The target was a polyprotein from Phytophthora, of which the sequence used here may be a single domain.

Target sequence: MGIFRFNDGQDKELLRELITKKPFAAAYGETMQSWGSVAAALSQAIGVEVYTKQVRDRLAVLMKNLAAGERRSAIGSGIEESLDANDVQSHYDEINGLVSKYAALESMHLQHKRTQAIKRSAKQRTSMSVPPGP

Starting minibinder, 76 residues: SDAILKRIKELASKYGNEGWEVYEEVELKVNDENNFPPNADNKVSDFSEKQYKRMLKLVKKELKKLKKKLEAEANQ

The two are predicted to dock like this:
């Protein structure tokens, strides 16, 4: 009996749920619940019970595959492997596009938080930046 | 165990949003380390006392780093 493994369709479903639910943006104190909601929705969509560890582990693998896929595409563009190579490359491109979209959303959220932190620091610095001079 | 979790949240709350980000990351890390059964409803309230002590250790470590960062920014 084998361990559950994600196929290409299930990877796409995982990434769509992640892009929709955006667990990186959960309200404080709701982070585990948000990841649990991704796992629950994915489990229902693919008909296999998965939990947050499997979701987070698979996302990490897909991000590694993005970097590895780009390297493999650059080195072994295997035009002689024709139809099968094109199908494999097409699946990698679609999944990699979804991974890139998720990563961009996460980065935008982080930058929004940093903008708020910079405004607070700038206010504090401004009140202390110029001593009253003679 | 409720006392330990209350202390963890109290420590994190001192640092506003960045303190809660530390809490979130540690919560997820400890959950992942313990390979909970396949149940989408895993919650920090279900953690064992050993897991809460692990969280407290990690939260204290990361909050020390955050405190040094904030003090350095305040001194500029």
């Amino acid at each position: 009996m084998g361990i559950f493994r994600f196929n290409d369709g299930q990877d796409k479903e995982l990434l769509r749920e992640l892009i929709t639910k955006k667990p990186f943006a959960a309200a404080y104190g709701e982070t585990m619940q948000s990841w649990g909601s991704v796992a629950a929705a994915l489990s229902q969509a693919i008909g296999v019970e998965v939990y947050t560890k499997q979701v987070r582990d698979r996302l990490a693998v897909l991000m590694k595959n993005l970097a590895a896929g780009e390297r493999r595409s650059a080195i072994g563009s295997g035009i002689e492997e024709s139809l099968d190579a094109n199908d494999v490359q097409s699946h990698y491109d679609e999944i990699n596009g979804l991974v890139s979209k998720y990563a961009a959303l996460e980065s935008m959220h982080l930058q929004h938080k940093r903008t708020q932190a910079i405004k607070r620091s700038a206010k504090q610095r401004t009140s202390m930046s110029v001593p009253p001079g003679p | 165990s409720d006392a330990i979790l209350k202390r963890i949240k109290e420590l994190a709350s001192k640092y506003g949003n960045e303190g809660w980000e530390v809490y979130e990351e540690v919560e997820l890390k400890v959950n992942d380390e313990n390979n909970f059964p396949p149940n989408a409803d895993n919650k920090v309230s279900d953690f064992s006392e050993k897991q809460y002590k692990r969280m407290l250790k990690l939260v204290k470590k990361e909050l020390k780093k955050l405190k040094k960062k904030l003090e350095a920014e305040a001194n500029q």

The site on the target comprised two loops, Ala27 to Glu30 and Glu49 to Tyr51, the helical stretches that follow them, and Lys113 and Arg120 further along the chain. Every structure and every effect on binding described here was computed by a predictive model, and none was measured. Each step mutated the template, meaning the best design up to that point.

Step 1 introduced N31Y and D32E in the binder's second helix, and the pair was computed to be about neutral. Neither the starting design nor this variant could be placed reliably on the target, so there were no contacts to compare. The starting design remained the template.

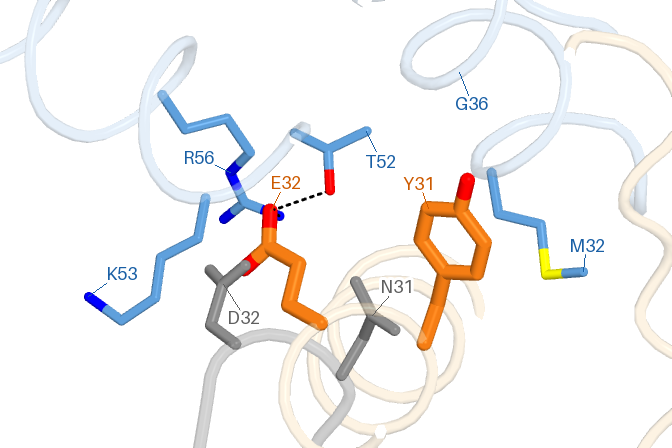
D32E and N31Y near target Met32, Gly36, Thr52, Lys53 and Arg56, with old side chains in gray, new ones in orange and target residues in blue. Throughout, dashed lines are the polar contacts of just the one model drawn; only those that persist from model to model count as bonds in the text.

Step 2 combined E27F in the second helix with F36V in the loop after it, and the computed effect was unfavorable. The binder's position was still uncertain, which left the result unexplained, and both mutations were dropped.

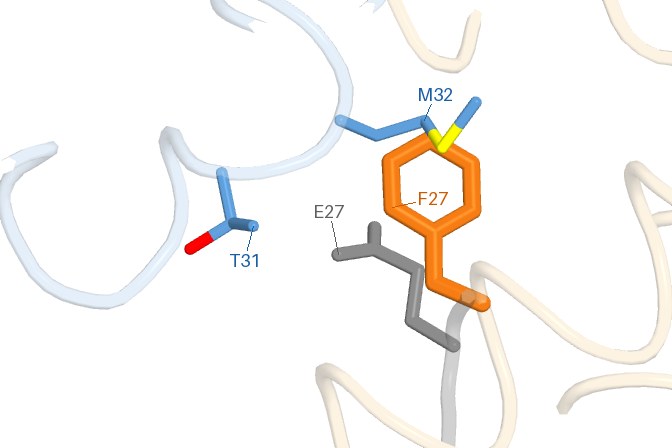
E27F beside target Thr31 and Met32.

In step 3, E24V in the second helix and K43V in the loop were computed to be unfavorable and were discarded. Both traded a charge for a small hydrophobic group, but without a dependable pose the loss could not be traced to any contact.

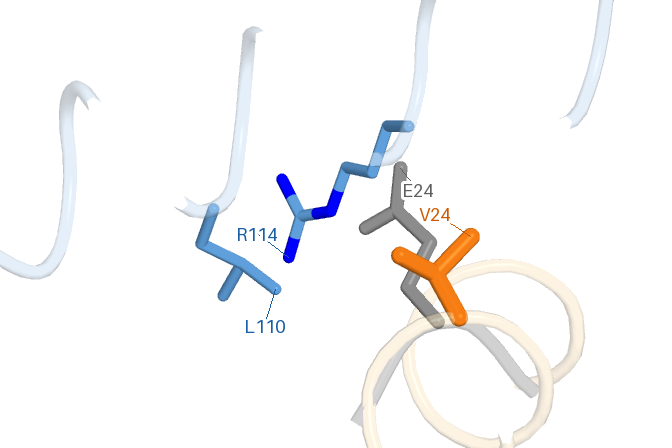
E24V near target Leu110 and Arg114, with the old binder laid onto the new pose.

Step 4 paired N17D in the second helix with N35P in the loop, a change computed to be strongly favorable. The binder now took a well-defined pose, in which Asp17 hydrogen-bonded to target Tyr28 and Pro35 lay against target Tyr51. Proline restricts the backbone and sits well on aromatic rings, so it may have steadied the loop, although neither mutation was tested alone. Both entered the template.

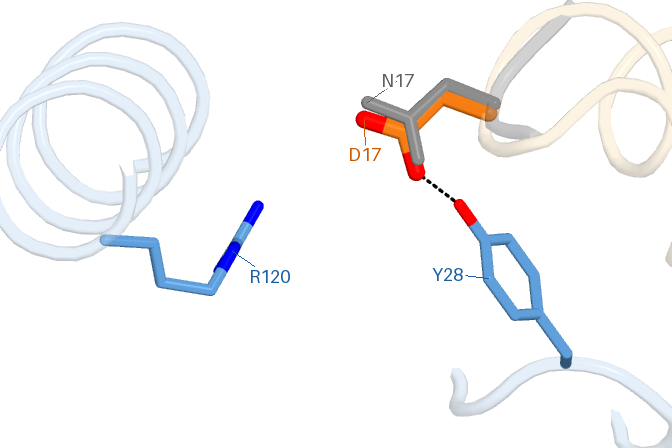
N17D near target Tyr28 and Arg120, with the old binder laid onto the new pose.

N31Y and P38S, in step 5, were computed to be unfavorable and were not kept. Binder Tyr31 retained the asparagine's contact with target Met32 and added Thr52. In the binder's loop, Pro38 had covered target Glu49, Val50 and Tyr51, whereas serine only grazed Glu49 and Tyr51. That lost packing was a plausible cause, though the bulky tyrosine may have contributed.

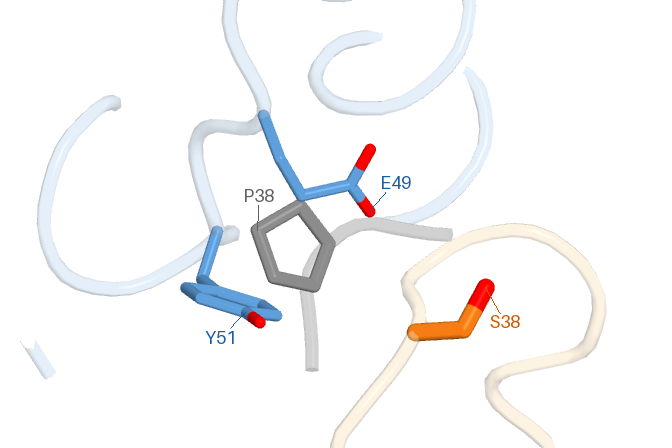
P38S near target Glu49 and Tyr51, with the old binder laid onto the new pose.

Step 6 made the single mutation E24D, which was computed to be favorable. Binder Glu24 had rested on target Tyr28 and hydrogen-bonded to Thr31. Aspartate kept a bond to Thr31, packed against it and added a bond to the backbone of target Gly29. The shorter side chain probably allowed a closer fit, since binder Tyr23 now met target Gly29 and binder Asn42 met target Met32. E24D was carried forward.

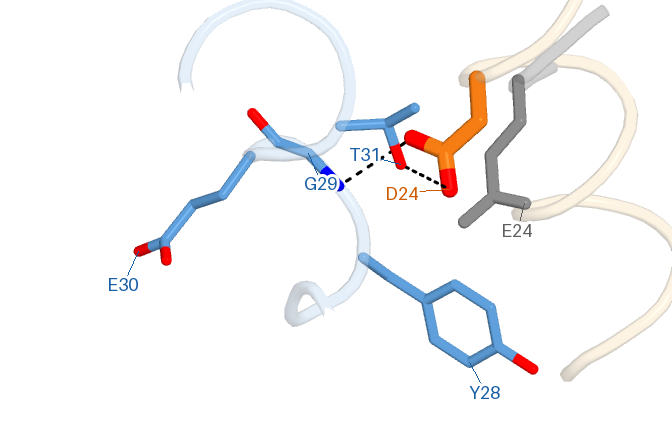
E24D among target Tyr28, Gly29, Glu30 and Thr31.

For D32S, in step 7, the computed effect was strongly unfavorable. Binder Asp32 had lain against target Lys53 and formed a salt bridge with Arg56, and serine kept only the Lys53 contact. The backbone hydrogen bond between binder Asn42 and target Gln33 also disappeared, as did the packing of binder Val44 on target Met32. The charge pair thus appeared to anchor the wider interface, and Asp32 stayed.

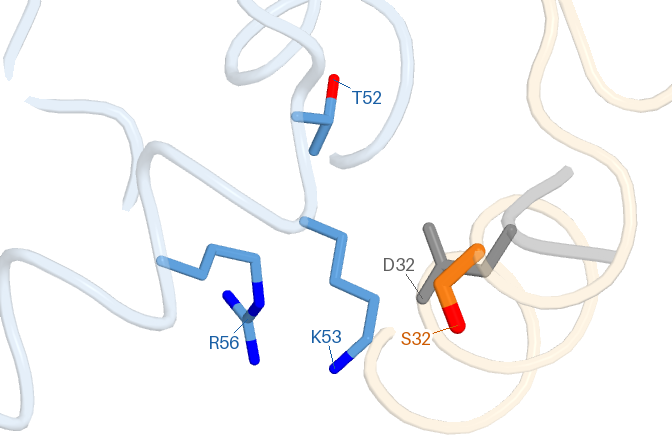
D32S facing target Thr52, Lys53 and Arg56.

Step 8 brought D17I and D32W, together computed to be strongly unfavorable. In the template, Asp17 leaned on target Tyr28 and Asp32 paired with target Arg56, but the variant had no reliable pose and was set aside. Removing the salt bridge was a likely cause, given step 7, while the part played by isoleucine was unknown.

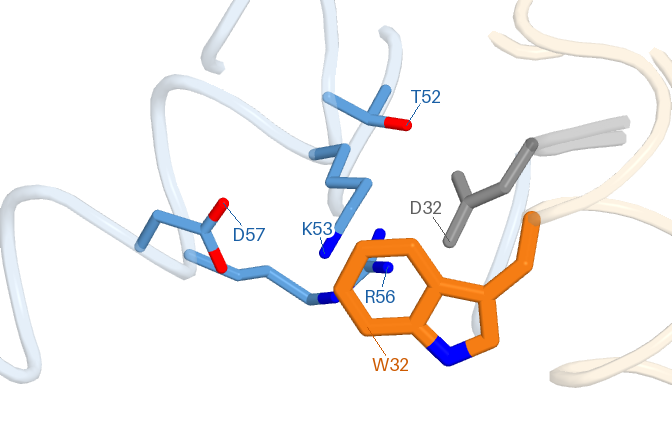
D32W near target Thr52, Lys53, Arg56 and Asp57, with the variant laid onto the earlier design's pose.

The loop mutation P37W, in step 9, was computed to be highly unfavorable. Binder Pro37 had only brushed target Tyr51, and tryptophan packed against it. However, the pose shifted, separating binder Leu28 from target Trp35 and binder Asp32 from target Lys53, and breaking the bond from binder Glu27 to the backbone of target Met32. The large ring seemed to gain its contact at the helix's expense, and the template kept proline.

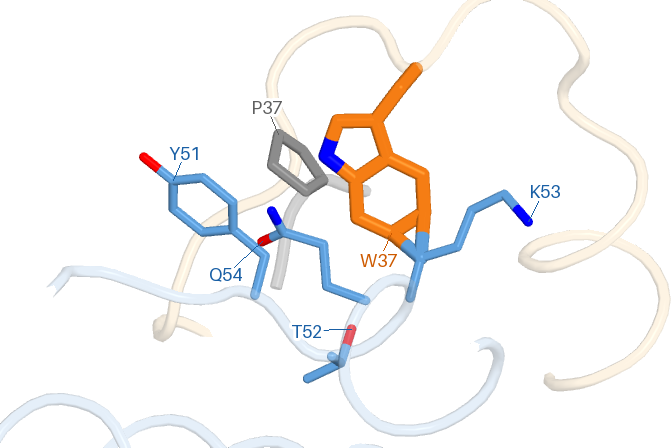
P37W near target Tyr51, Thr52, Lys53 and Gln54, with the old binder laid onto the new pose.

Step 10 tested E27A, and the computed result was favorable. Alanine gave up the glutamate's hydrogen bond to the backbone of target Met32 but still packed on that residue, while binder Val44 lost touch with it. Binder Asp24 gained packing on target Gly29 and bonds to the backbone of Glu30 and Thr31. A smaller neighbor may have let the aspartate settle against that stretch, and E27A joined the template.

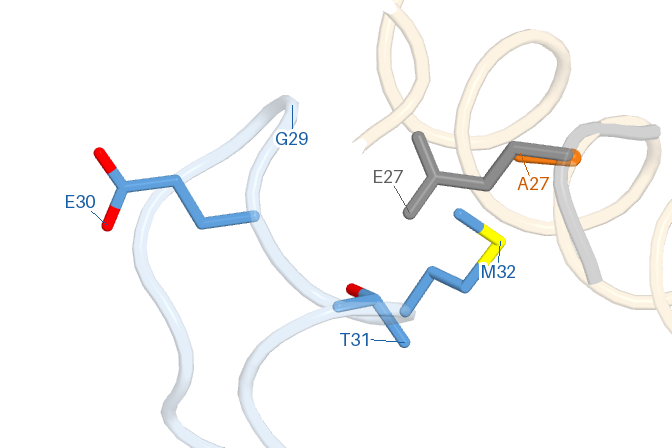
E27A beside target Gly29, Glu30, Thr31 and Met32.

In step 11, the loop mutations P38N and D41E were computed to be unfavorable, leaving the template unchanged. Asparagine reduced the proline's broad contact to a light touch on target Tyr51, and binder Glu41 only skimmed target Gln33 and Gly36. Binder Ala40 reached target Ala40, but binder Phe36 left target Met32. As in step 5, losing Pro38 was the likelier cause.

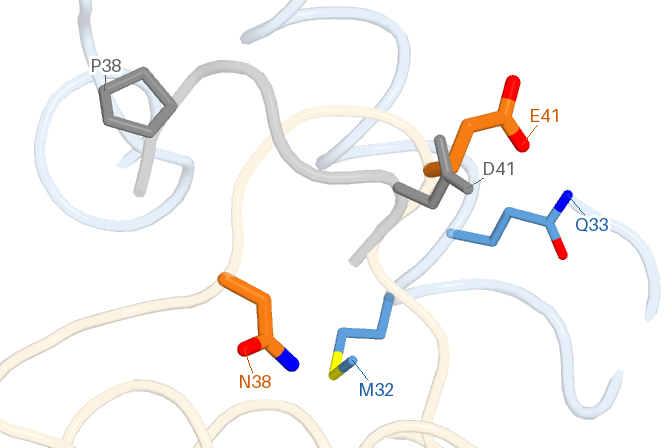
P38N and D41E with target Met32 and Gln33, the old binder laid onto the new pose.

Step 12 combined D41E with N42H, a pairing computed to be favorable. Binder Glu41, like the aspartate before it, hardly reached target Gln33. Binder His42 kept the asparagine's contacts with target Met32 and Gly36 and extended to Thr52. Binder Asn31 gained a hydrogen bond to that threonine, and binder Val44 replaced Phe36 against target Met32. The contacts suggested that the histidine ring filled this space better, though its effect was not isolated. Both mutations were carried forward.

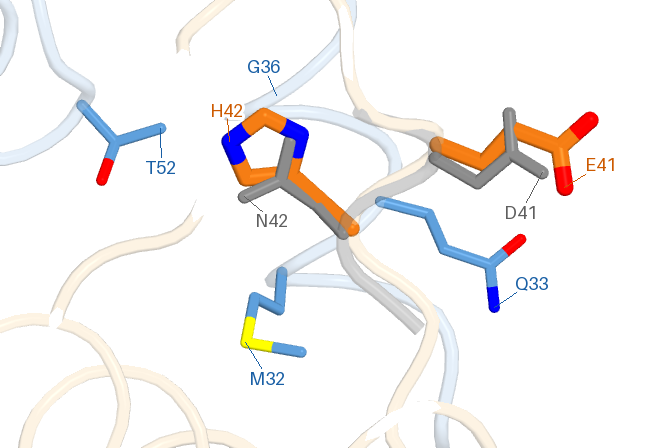
N42H and D41E near target Met32, Gln33, Gly36 and Thr52.

D32F and P38E followed in step 13 and were computed to be strongly unfavorable. Binder Phe32 lay across target Thr52, Lys53 and Arg56 but could not form the salt bridge, and binder Glu38 retained only target Tyr51. Binder Asn31 lost its bond to target Thr52, although binder Glu21 gained one to target Tyr28. Extra packing apparently could not make up for the missing charge and proline, and neither mutation was kept.

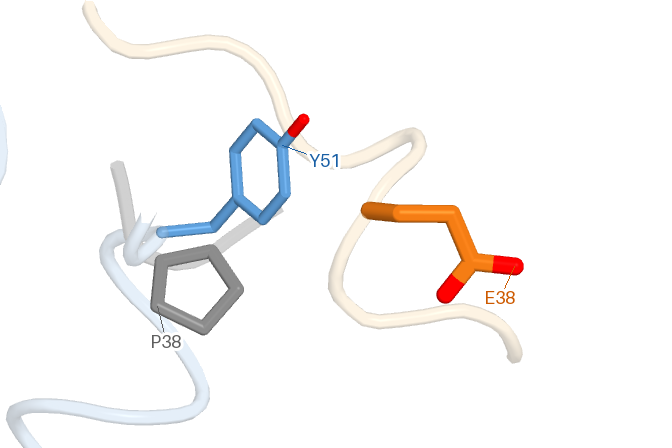
P38E beside target Tyr51, with the old binder laid onto the new pose.

Step 14, P37D with E41Q, was computed to be unfavorable and was not adopted. Binder Asp37 made no lasting contact, while Gln41 packed on target Tyr51 and formed a backbone hydrogen bond to Thr52. The loop's contacts were rearranged, with binder Pro35 moving from target Tyr51 to Lys53 and binder Phe36 taking its place. Binder Ala27 lost target Met32 and binder Asn31 lost its bond to target Thr52, which may have outweighed the gains.

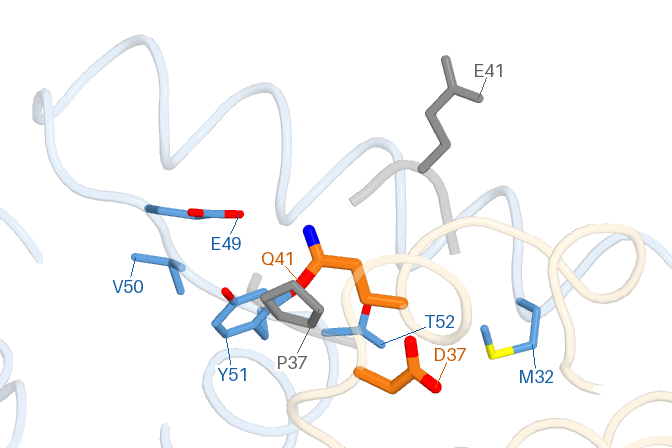
E41Q and P37D near target Met32, Glu49, Val50, Tyr51 and Thr52, with the old binder laid onto the new pose.

With D17H and F47I, step 15 gave an unfavorable computed result, and the template stood. Binder His17 stayed on target Tyr28 and added a hydrogen bond to Arg120. In the binder's loop, however, Ile47 lacked the phenylalanine's contact with target Met32, and binder His42 came away from target Met32 and Gly36. The bond from binder Asn31 to target Thr52 also went. Poorer enclosure of the methionine was a possible cause, even though binder Phe36 returned to it.

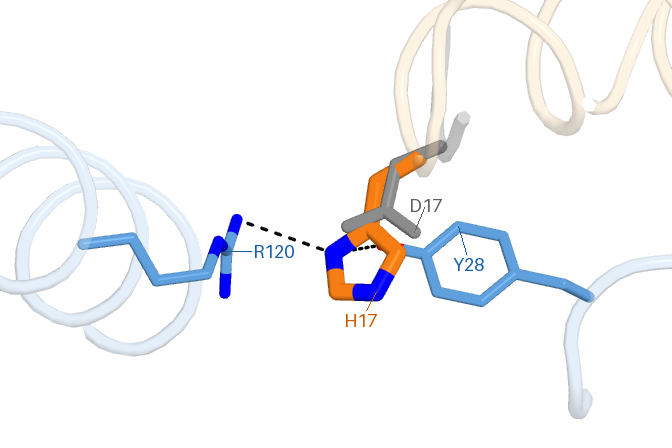
D17H near target Tyr28 and Arg120.

Step 17's neighbor in the series, step 16, placed E21M and D24L in the second helix and was computed to be strongly unfavorable. Binder Glu21 had packed on target Tyr28 and formed a salt bridge with Lys113, while binder Asp24 had bonded to the target backbone from Gly29 to Thr31. Hydrophobic side chains could supply neither polar interaction, which probably explained why the variant had no dependable pose. It was discarded.

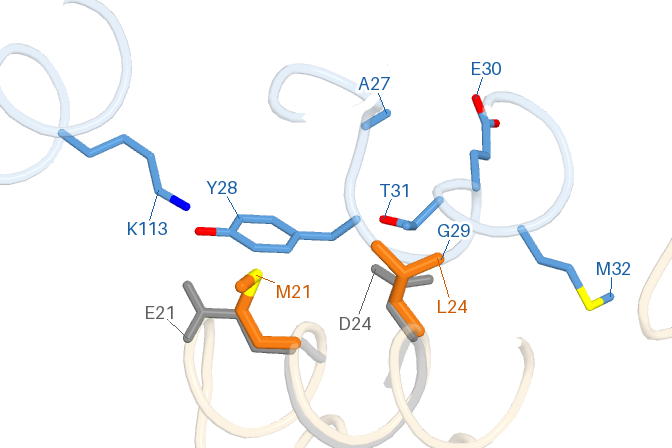
D24L and E21M near target Ala27 through Met32 and Lys113, with the variant laid onto the earlier design's pose.

In step 17, P35M and P38W were computed to be highly unfavorable and were dropped. Methionine lost the contact that binder Pro35 had made with target Tyr51, and binder Trp38 reached only target Glu49. Binder Pro37 moved onto the tyrosine, but binder His42 parted from target Gly36. The two replaced prolines had probably provided both a compact packing surface and the loop's shape.

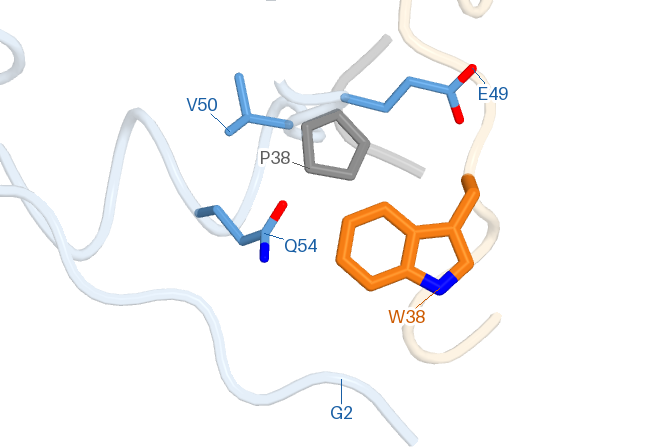
P38W near target Gly2, Glu49, Val50 and Gln54, with the old binder laid onto the new pose.

The best design overall was the template from step 12, carrying N17D, E24D, E27A, N35P, D41E and N42H. It ranked far above the starting design, and its interface was predicted with confidence.

Final sequence: SDAILKRIKELASKYGDEGWEVYDEVALKVNDENPFPPNAEHKVSDFSEKQYKRMLKLVKKELKKLKKKLEAEANQ

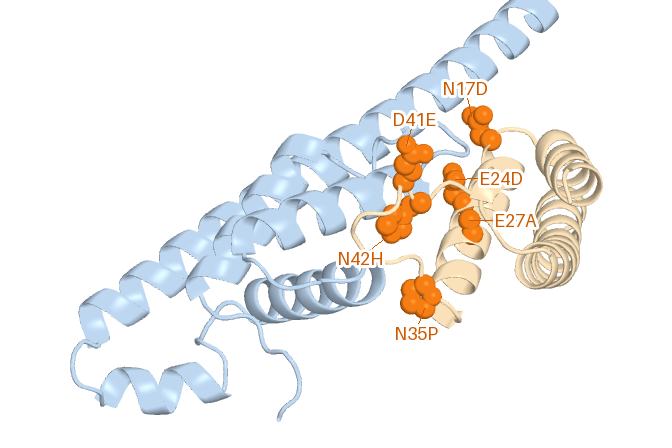
The final complex, with the target in pale blue, the binder in pale orange and the side chains that differ from the start as orange spheres.

The predictions favored a binder helix with three well-placed acidic side chains: Asp24 against the target backbone from Gly29 to Thr31, Asp32 paired with target Arg56, and Glu21 paired with target Lys113. Single mutations supported the first two, with aspartate preferred to glutamate at 24 and to serine at 32. Binder Asp17, Trp20 and Glu21 gathered around target Tyr28. Target Met32 was enclosed by binder Ala27, Leu28, Asn31, His42, Val44 and Phe47, with a small side chain favored at 27 and, less certainly, rings at 42 and 47.

In the binder's loop, the predictions favored prolines at 35 and 38, lying on the target's Glu49 to Tyr51 stretch, although these positions were only changed alongside others. They disfavored removing the charge at 32, a bulky ring at 37, and the variants with a hydrophobic residue at 24. New contacts were generally a poor trade when they came with the loss of these polar anchors or of the proline packing.